The starting design is a 122-residue nanobody that sits with its CDR2 and CDR3 loops against the strands and an adjoining loop of a cupin type-2 domain-containing protein from Constantimarinum furrinae. All structures here are computed, not measured, and each change in binding reflects how a structure prediction model scores that variant's interface.

Target sequence: MFEIKNTIKNTECIGLTMVKLTQEKKYEILLIVLEKGQSFPPHSSLRNTLLIMLEGNVKFNINSERYTLGKNQIFEFPAKINHDVLANGNSKFLIIR

Starting nanobody: QVQLQESGGGSVQAGGSLKLSCAASGRTFSTYIVGWFRQAPGQDREFVATITSGGSPLYADSVKGRFTISRDNAKNTGYLQMNSLKPEDTAVYYCAASLDLLSLLLAEDWYWGQGTQVTVSS

A model of the two together, with the target as the first chain:
Amino acid sequence: MFEIKNTIKNTECIGLTMVKLTQEKKYEILLIVLEKGQSFPPHSSLRNTLLIMLEGNVKFNINSERYTLGKNQIFEFPAKINHDVLANGNSKFLIIR
Amino acid sequence: QVQLQESGGGSVQAGGSLKLSCAASGRTFSTYIVGWFRQAPGQDREFVATITSGGSPLYADSVKGRFTISRDNAKNTGYLQMNSLKPEDTAVYYCAASLDLLSLLLAEDWYWGQGTQVTVSS
Repeated sequence: MFEIKNTIKNTECIGLTMVKLTQEKKYEILLIVLEKGQSFPPHSSLRNTLLIMLEGNVKFNINSERYTLGKNQIFEFPAKINHDVLANGNSKFLIIR
Repeated sequence: QVQLQESGGGSVQAGGSLKLSCAASGRTFSTYIVGWFRQAPGQDREFVATITSGGSPLYADSVKGRFTISRDNAKNTGYLQMNSLKPEDTAVYYCAASLDLLSLLLAEDWYWGQGTQVTVSS
């Protein structure tokens, strides 16, 4: 049976919420939901990462550079490089890695 | 591999304080992200707090302002200072370590301790 999943639509922007949407052998897809003003602290990923903005607006800091990301933008960043994220408004984005 | 042992649990009245410790052995502790989770009877494990290798903390909303996570890399030990305790904080508290923050927040592929019981009576 094929099913429509409404996870992205139905996840409210309360604090920091993370939901694994799928896990495959070569990649995973995570939904990240941030309430305005919420942040990820400086950290790195063990894998090269693709970020796809779905809603809202975030400030992404990496290598002492700041990027403002909004709806429908894609941002790639390498493994093992520290970065942080601050939600300028209620935001939803995907992490593929 | 890293091995983790929690300590510092016990019984306390509501409004009281406890400080949990997470002693690590094996690999270099300073490279790991350290986290605390808890599990009450009949419930799934719940994220409590994490501290990156660089010392940046992140807290669950339910404990912000009451709990403080810290680490002492020279002693290979993480800490959770728990103040203003409530009966709903009653749980087994688990220390965890991971090299990846997102994996930590998903409670996946972590090294876990055996847990320490915290009981808060009203």

Numbering runs sequentially along each chain and follows no antibody scheme. In CDR2, T52 and L58 rest on target P41, and L58 also reaches target L16. CDR3 lays L101, L102, L105 and L106 across a largely nonpolar surface that includes target M18, L30, F40, P41 and H43. Binder L99 and D100 lie against target L46, and D100 both hydrogen-bonds to that residue's backbone and forms a salt bridge with target R97. Binder E108 pairs with target K20 while sitting near the like charge of target E28. This design is the initial lead, and every mutation is made in the nanobody.

The first mutant, P57D, puts an acidic side chain in place of a CDR2 proline that only grazes target P41. It scores about level with the starting design, which remains the current lead. The aspartate is just as marginal to target P41, so the position probably lies too far out for the new charge to matter.

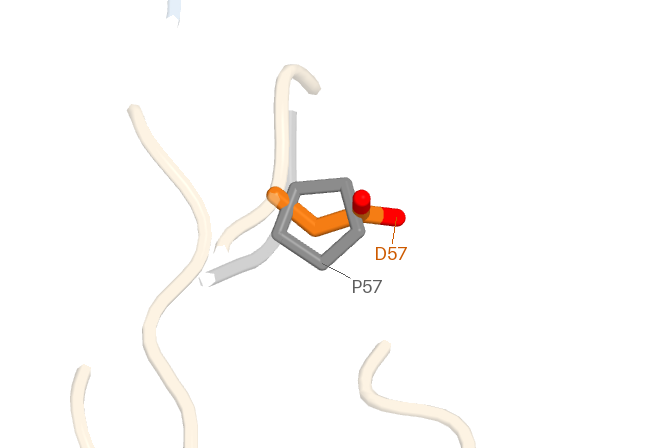
The P57D site, with the old side chain in gray and the new one in orange; target residues are blue in close-ups, but none is near enough to appear here. Only one of the repeated predictions is pictured each time, with dashes for its possible hydrogen bonds; the discussion ignores those that don't recur across predictions.

L101D brings the same acid into CDR3, replacing a leucine that lies against target F40, P41 and H43. This mutant scores far below the current lead. It cannot be placed on the target with confidence, so its contacts are unknown. A likely explanation is that aspartate gives up the leucine's nonpolar surface and carries a charge that is costly to bury among these rings.

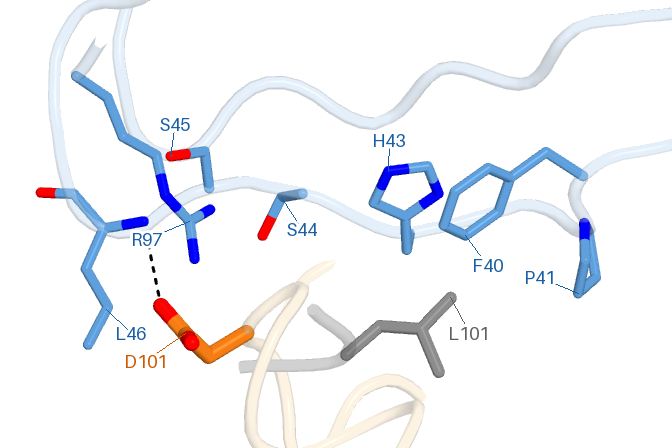
L101D shown with target F40, P41, H43, S44, S45, L46 and R97.

L99W enlarges the CDR3 leucine that leans on target L46. The score is essentially unchanged, and the mutation is not kept. Tryptophan maintains the contact with target L46. Elsewhere, binder S56 settles onto target P41, while binder D100 loses its hydrogen bond to the target backbone and binder L105 leaves target F40. There seems to be room for a large ring here, with no net benefit.

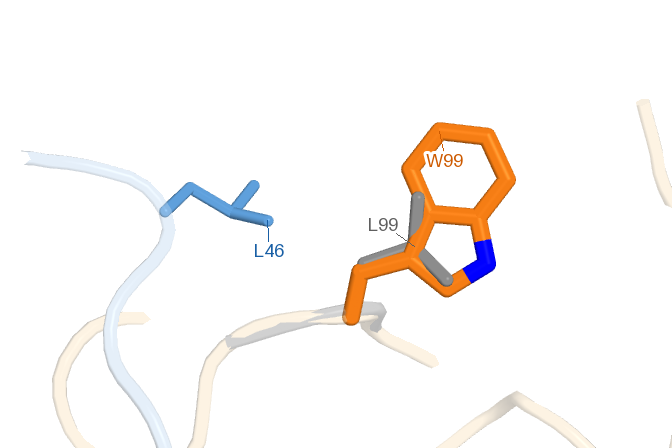
L99W beside target L46.

S56P/L102M alters both loops. Binder S56 only brushes target P41 and P42, whereas binder L102 nestles among target M18, L30, F40 and R97. The pair scores below the current lead and yields no reliable binding geometry. Flexible methionine may fill the site less well than branched leucine, or proline may distort CDR2, but the two effects cannot be separated.

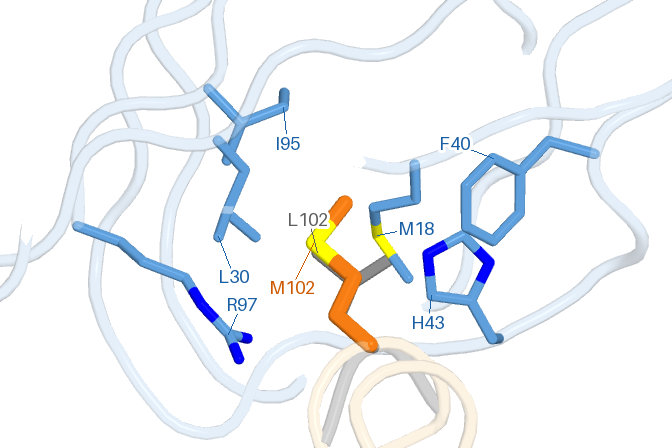
The L102M mutation among target M18, L30, F40, H43, I95 and R97.

L101W substitutes a large aromatic residue for the leucine on target F40, P41 and H43. Its score falls far below that of the current lead, and the model finds no dependable placement for it. Since aspartate also fares badly here, the site appears to select for size and shape as well as nonpolar character. The indole ring is probably too bulky for the space that leucine occupies.

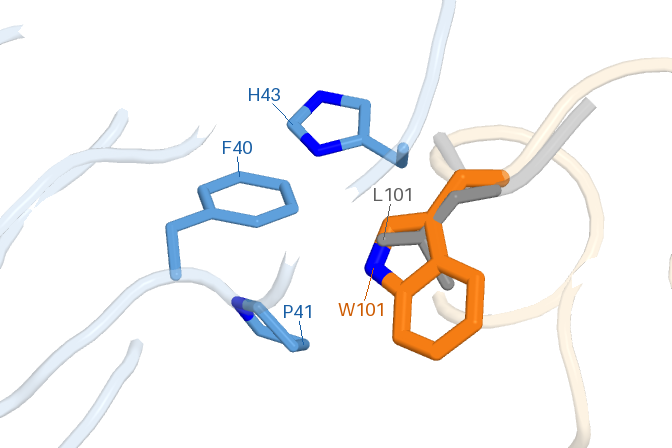
L101W with target F40, P41 and H43.

In CDR2, L58D replaces the leucine that spans target L16 and P41. The mutant scores far below the current lead, with its position on the target left uncertain. Both of the leucine's partners have hydrocarbon side chains, which presumably offer a carboxylate nothing in return for the water it must shed.

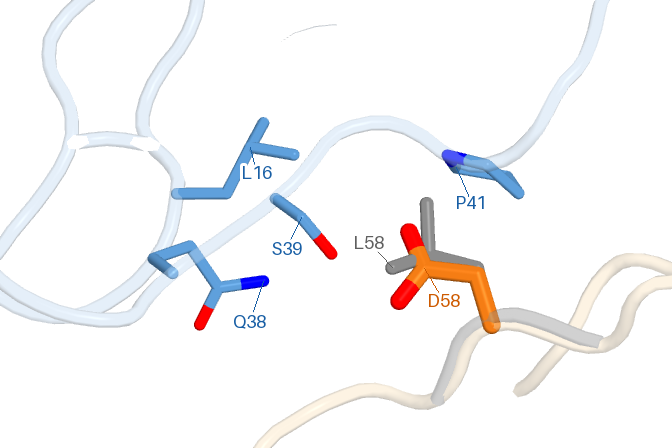
L58D laid onto the earlier design's pose, with target L16, Q38, S39 and P41.

P57W places tryptophan at the proline that skims target P41. It scores on a par with the current lead, so proline stays. Despite its size, the new side chain makes only glancing contact with target P41, which suggests that it points away from the interface.

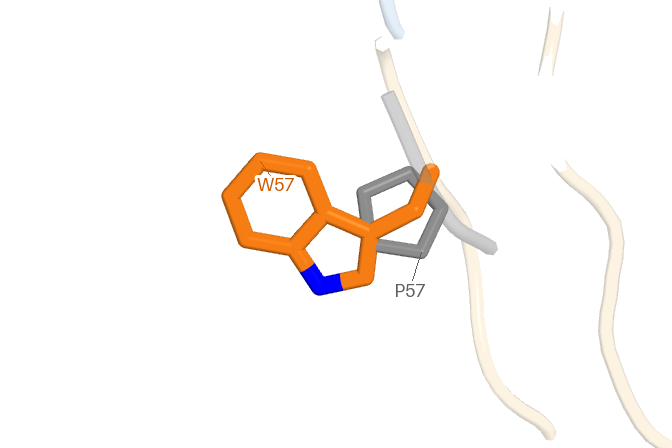
The P57W site, with no target residue close enough to be drawn.

L101W/S103D combines tryptophan in place of the leucine on target F40, P41 and H43 with aspartate in place of a serine at the fringe of target R97. The combination scores far below the current lead, and no trustworthy complex emerges. An acid near an arginine could in principle form a salt bridge, but there is no sign of a rescue. L101W alone is enough to cause a large drop, so the result says little about S103D.

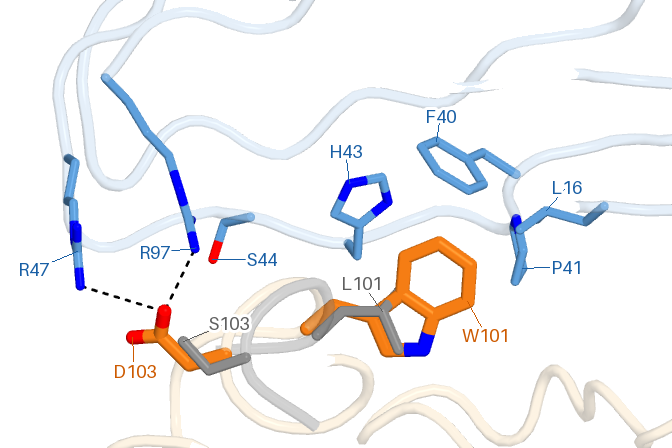
L101W/S103D with target L16, F40, P41, H43, S44, R47 and R97.

P57Y exchanges the proline at the edge of target P41 for tyrosine. The score holds roughly steady, and the current lead is retained. Tyrosine, too, scarcely meets target P41. With an acid and both aromatic residues behaving like proline, this side chain appears to contribute little to predicted binding.

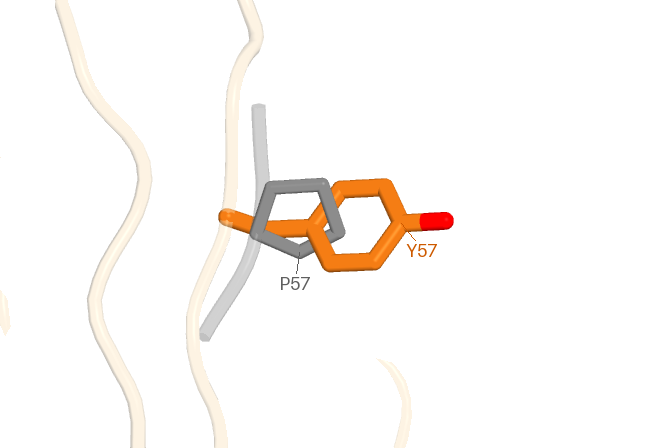
The P57Y site, where no target residue lies within drawing range.

L101H/L105M changes two CDR3 leucines, the first lying on target F40, P41 and H43 and the second on target M18 and F40. This mutant scores far below the current lead and has no well-defined pose. Histidine is flatter and more polar than leucine, and a poor fit would agree with the other substitutions at binder position 101. L105M is not tested alone, however, so its share of the loss is unknown.

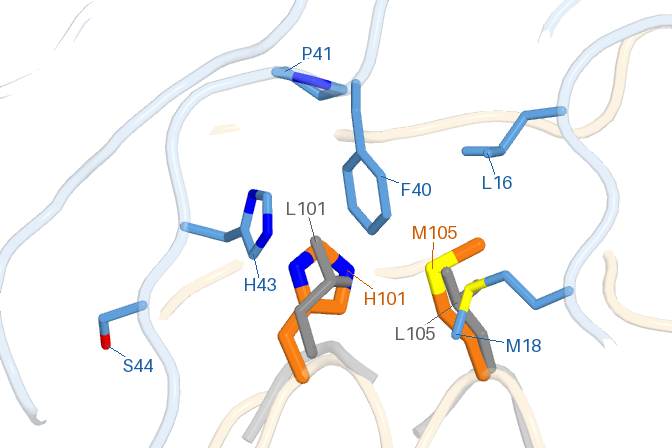
L101H/L105M with target L16, M18, F40, P41, H43 and S44.

T52Y swaps the small CDR2 threonine resting on target P41 for a long aromatic side chain. The resulting score is far below the current lead's, and the nanobody is no longer placed with confidence. Tyrosine often stacks well on proline, but here it may lack the room to do so without pushing the target loop away.

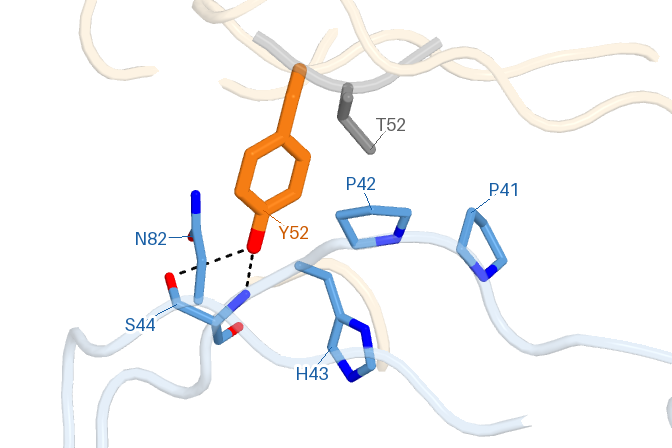
T52Y with target P41, P42, H43, S44 and N82.

L58I converts the leucine touching target L16 and P41 into its isomer. It scores below the current lead. Isoleucine keeps the contact with target P41 but no longer reaches target L16, and binder S56 comes to rest on target P41. Because size and hydrophobicity hardly change, shape is the likely cause: a branch next to the backbone may suit this position less well than one farther out.

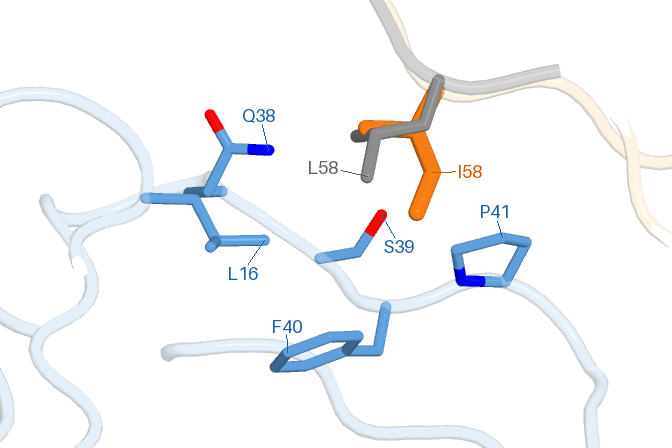
L58I with target L16, Q38, S39, F40 and P41.

A107G removes the methyl group from a CDR3 alanine that has no consistent contact with the target. The mutant scores above the starting design and becomes the current lead, so A107G is carried forward. Glycine makes no lasting contact either, and the contacts therefore do not explain the gain. One possibility is that its greater backbone freedom lets the loop adopt its bound shape with less strain.

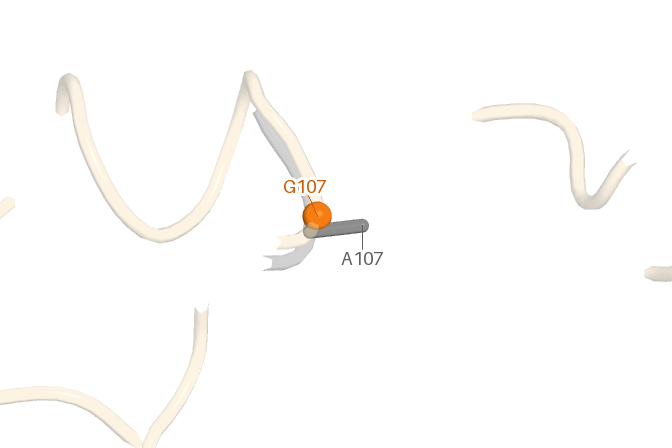
The A107G site, with no target residue near enough to be shown.

On this background, L106Y replaces the leucine that covers target M18 and L30. It scores below the current lead and is dropped. Tyrosine preserves those contacts, extends to target K20 and E28, and hydrogen-bonds to the latter. The added contacts do not account for the decline, though the larger ring may crowd the site or shield those charged residues from water. A wider footprint is not necessarily a better one.

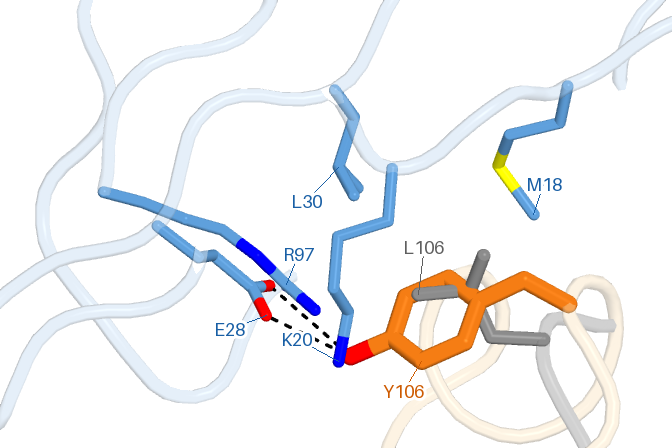
L106Y with target M18, K20, E28, L30 and R97.

L58M/S103H changes the CDR2 leucine on target L16 and P41 together with the CDR3 serine, which in the current lead hydrogen-bonds to target R97. Scoring above the current lead, this mutant takes its place, and both mutations join A107G. Binder H103 lies against target E28 and hydrogen-bonds to it, while binder M58 touches target P41 but not L16. Binder T52 also loses its packing against target P41, as does binder D100 against target L46.

Histidine's longer reach to an acidic partner is a plausible source of the gain, and unbranched methionine may adapt to its site more easily than isoleucine does. Neither mutation is tested alone, so neither can be credited. The result does show that a design can improve without a contact between binder position 58 and target L16.

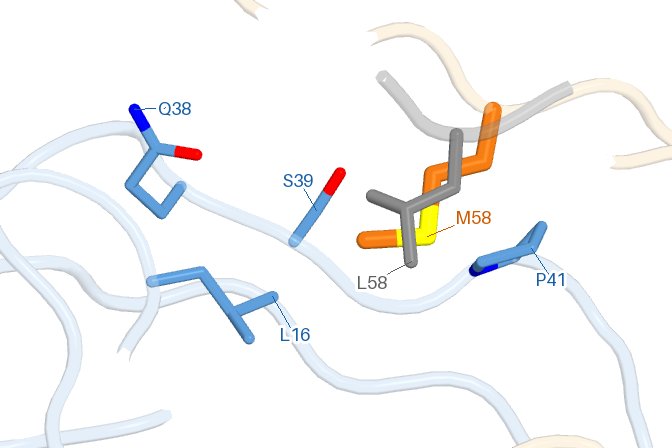
The L58M mutation with target L16, Q38, S39 and P41.

L106W/E108W introduces tryptophan at the leucine on target M18 and L30 and at the glutamate that pairs with target K20 near target E28. The double mutant scores far below the current lead. Binder W106 retains target M18 but loses L30, binder W108 lies along target K20 with no salt bridge, and binder L105 comes away from target M18. Bulky rings probably disturb the fit of the leucine cluster, and removing the like charge near target E28 evidently does not compensate. The lost salt bridge may also contribute, but its effect is not isolated.

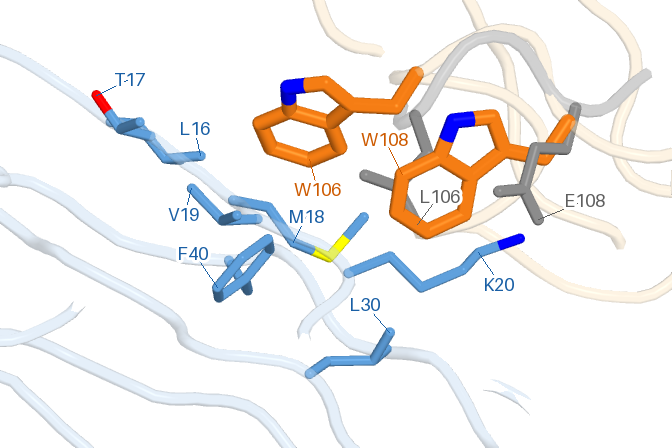
L106W/E108W with target L16, T17, M18, V19, K20, L30 and F40.

D109P puts proline in place of a CDR3 aspartate that makes no persistent contact with the target. It scores above the current lead and is kept. Proline also stays off the target, but its neighbours change: binder W110 now rests on target L46, and binder E108 is no longer close to the negative charge of target E28. The benefit is thus likely to be indirect, with proline restricting the backbone to a shape that presents the adjacent side chains better.

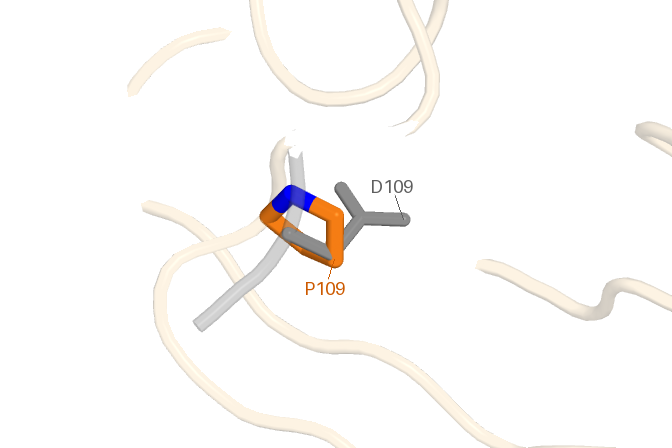
The D109P site, with no target residue close enough to appear.

The best design overall is L58M/S103H/A107G/D109P, which scores far above the starting nanobody and has a confidently predicted interface.

Final nanobody: QVQLQESGGGSVQAGGSLKLSCAASGRTFSTYIVGWFRQAPGQDREFVATITSGGSPMYADSVKGRFTISRDNAKNTGYLQMNSLKPEDTAVYYCAASLDLLHLLLGEPWYWGQGTQVTVSS

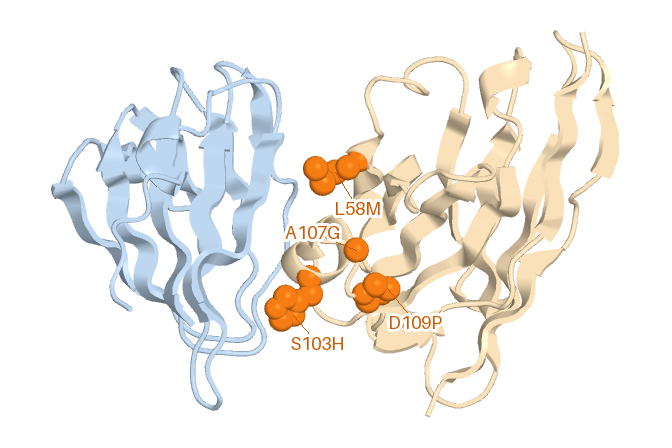
The whole final complex, with the target in pale blue, the nanobody in pale orange and the side chains that differ from the start as orange spheres.

For this target, the predictions favor a core of medium-sized aliphatic side chains in CDR3. Binder L101 sits on target P41 and H43, and binder L102, L105 and L106 together cover target M18, L30 and F40. The case for leucine is clearest at binder position 101, followed by 106, while 102 and 105 are changed only in double mutants. Flanking this core, binder S56 and M58 meet target P41, and binder L99 and W110 meet target L46. The favored polar contacts join binder D100 to target R97, binder E108 to target K20, and binder H103, introduced together with M58, to target E28.

The predictions argue against aspartate at binder positions 58 and 101, isoleucine at 58, and large aromatic rings at 52, 101 and 106. They are indifferent to the substitutions tried at 57 and 99. They favor leaving the leucine core and its salt bridges intact and adjusting the loop beside them, with glycine at 107 and proline at 109, even though neither residue holds a contact with the target.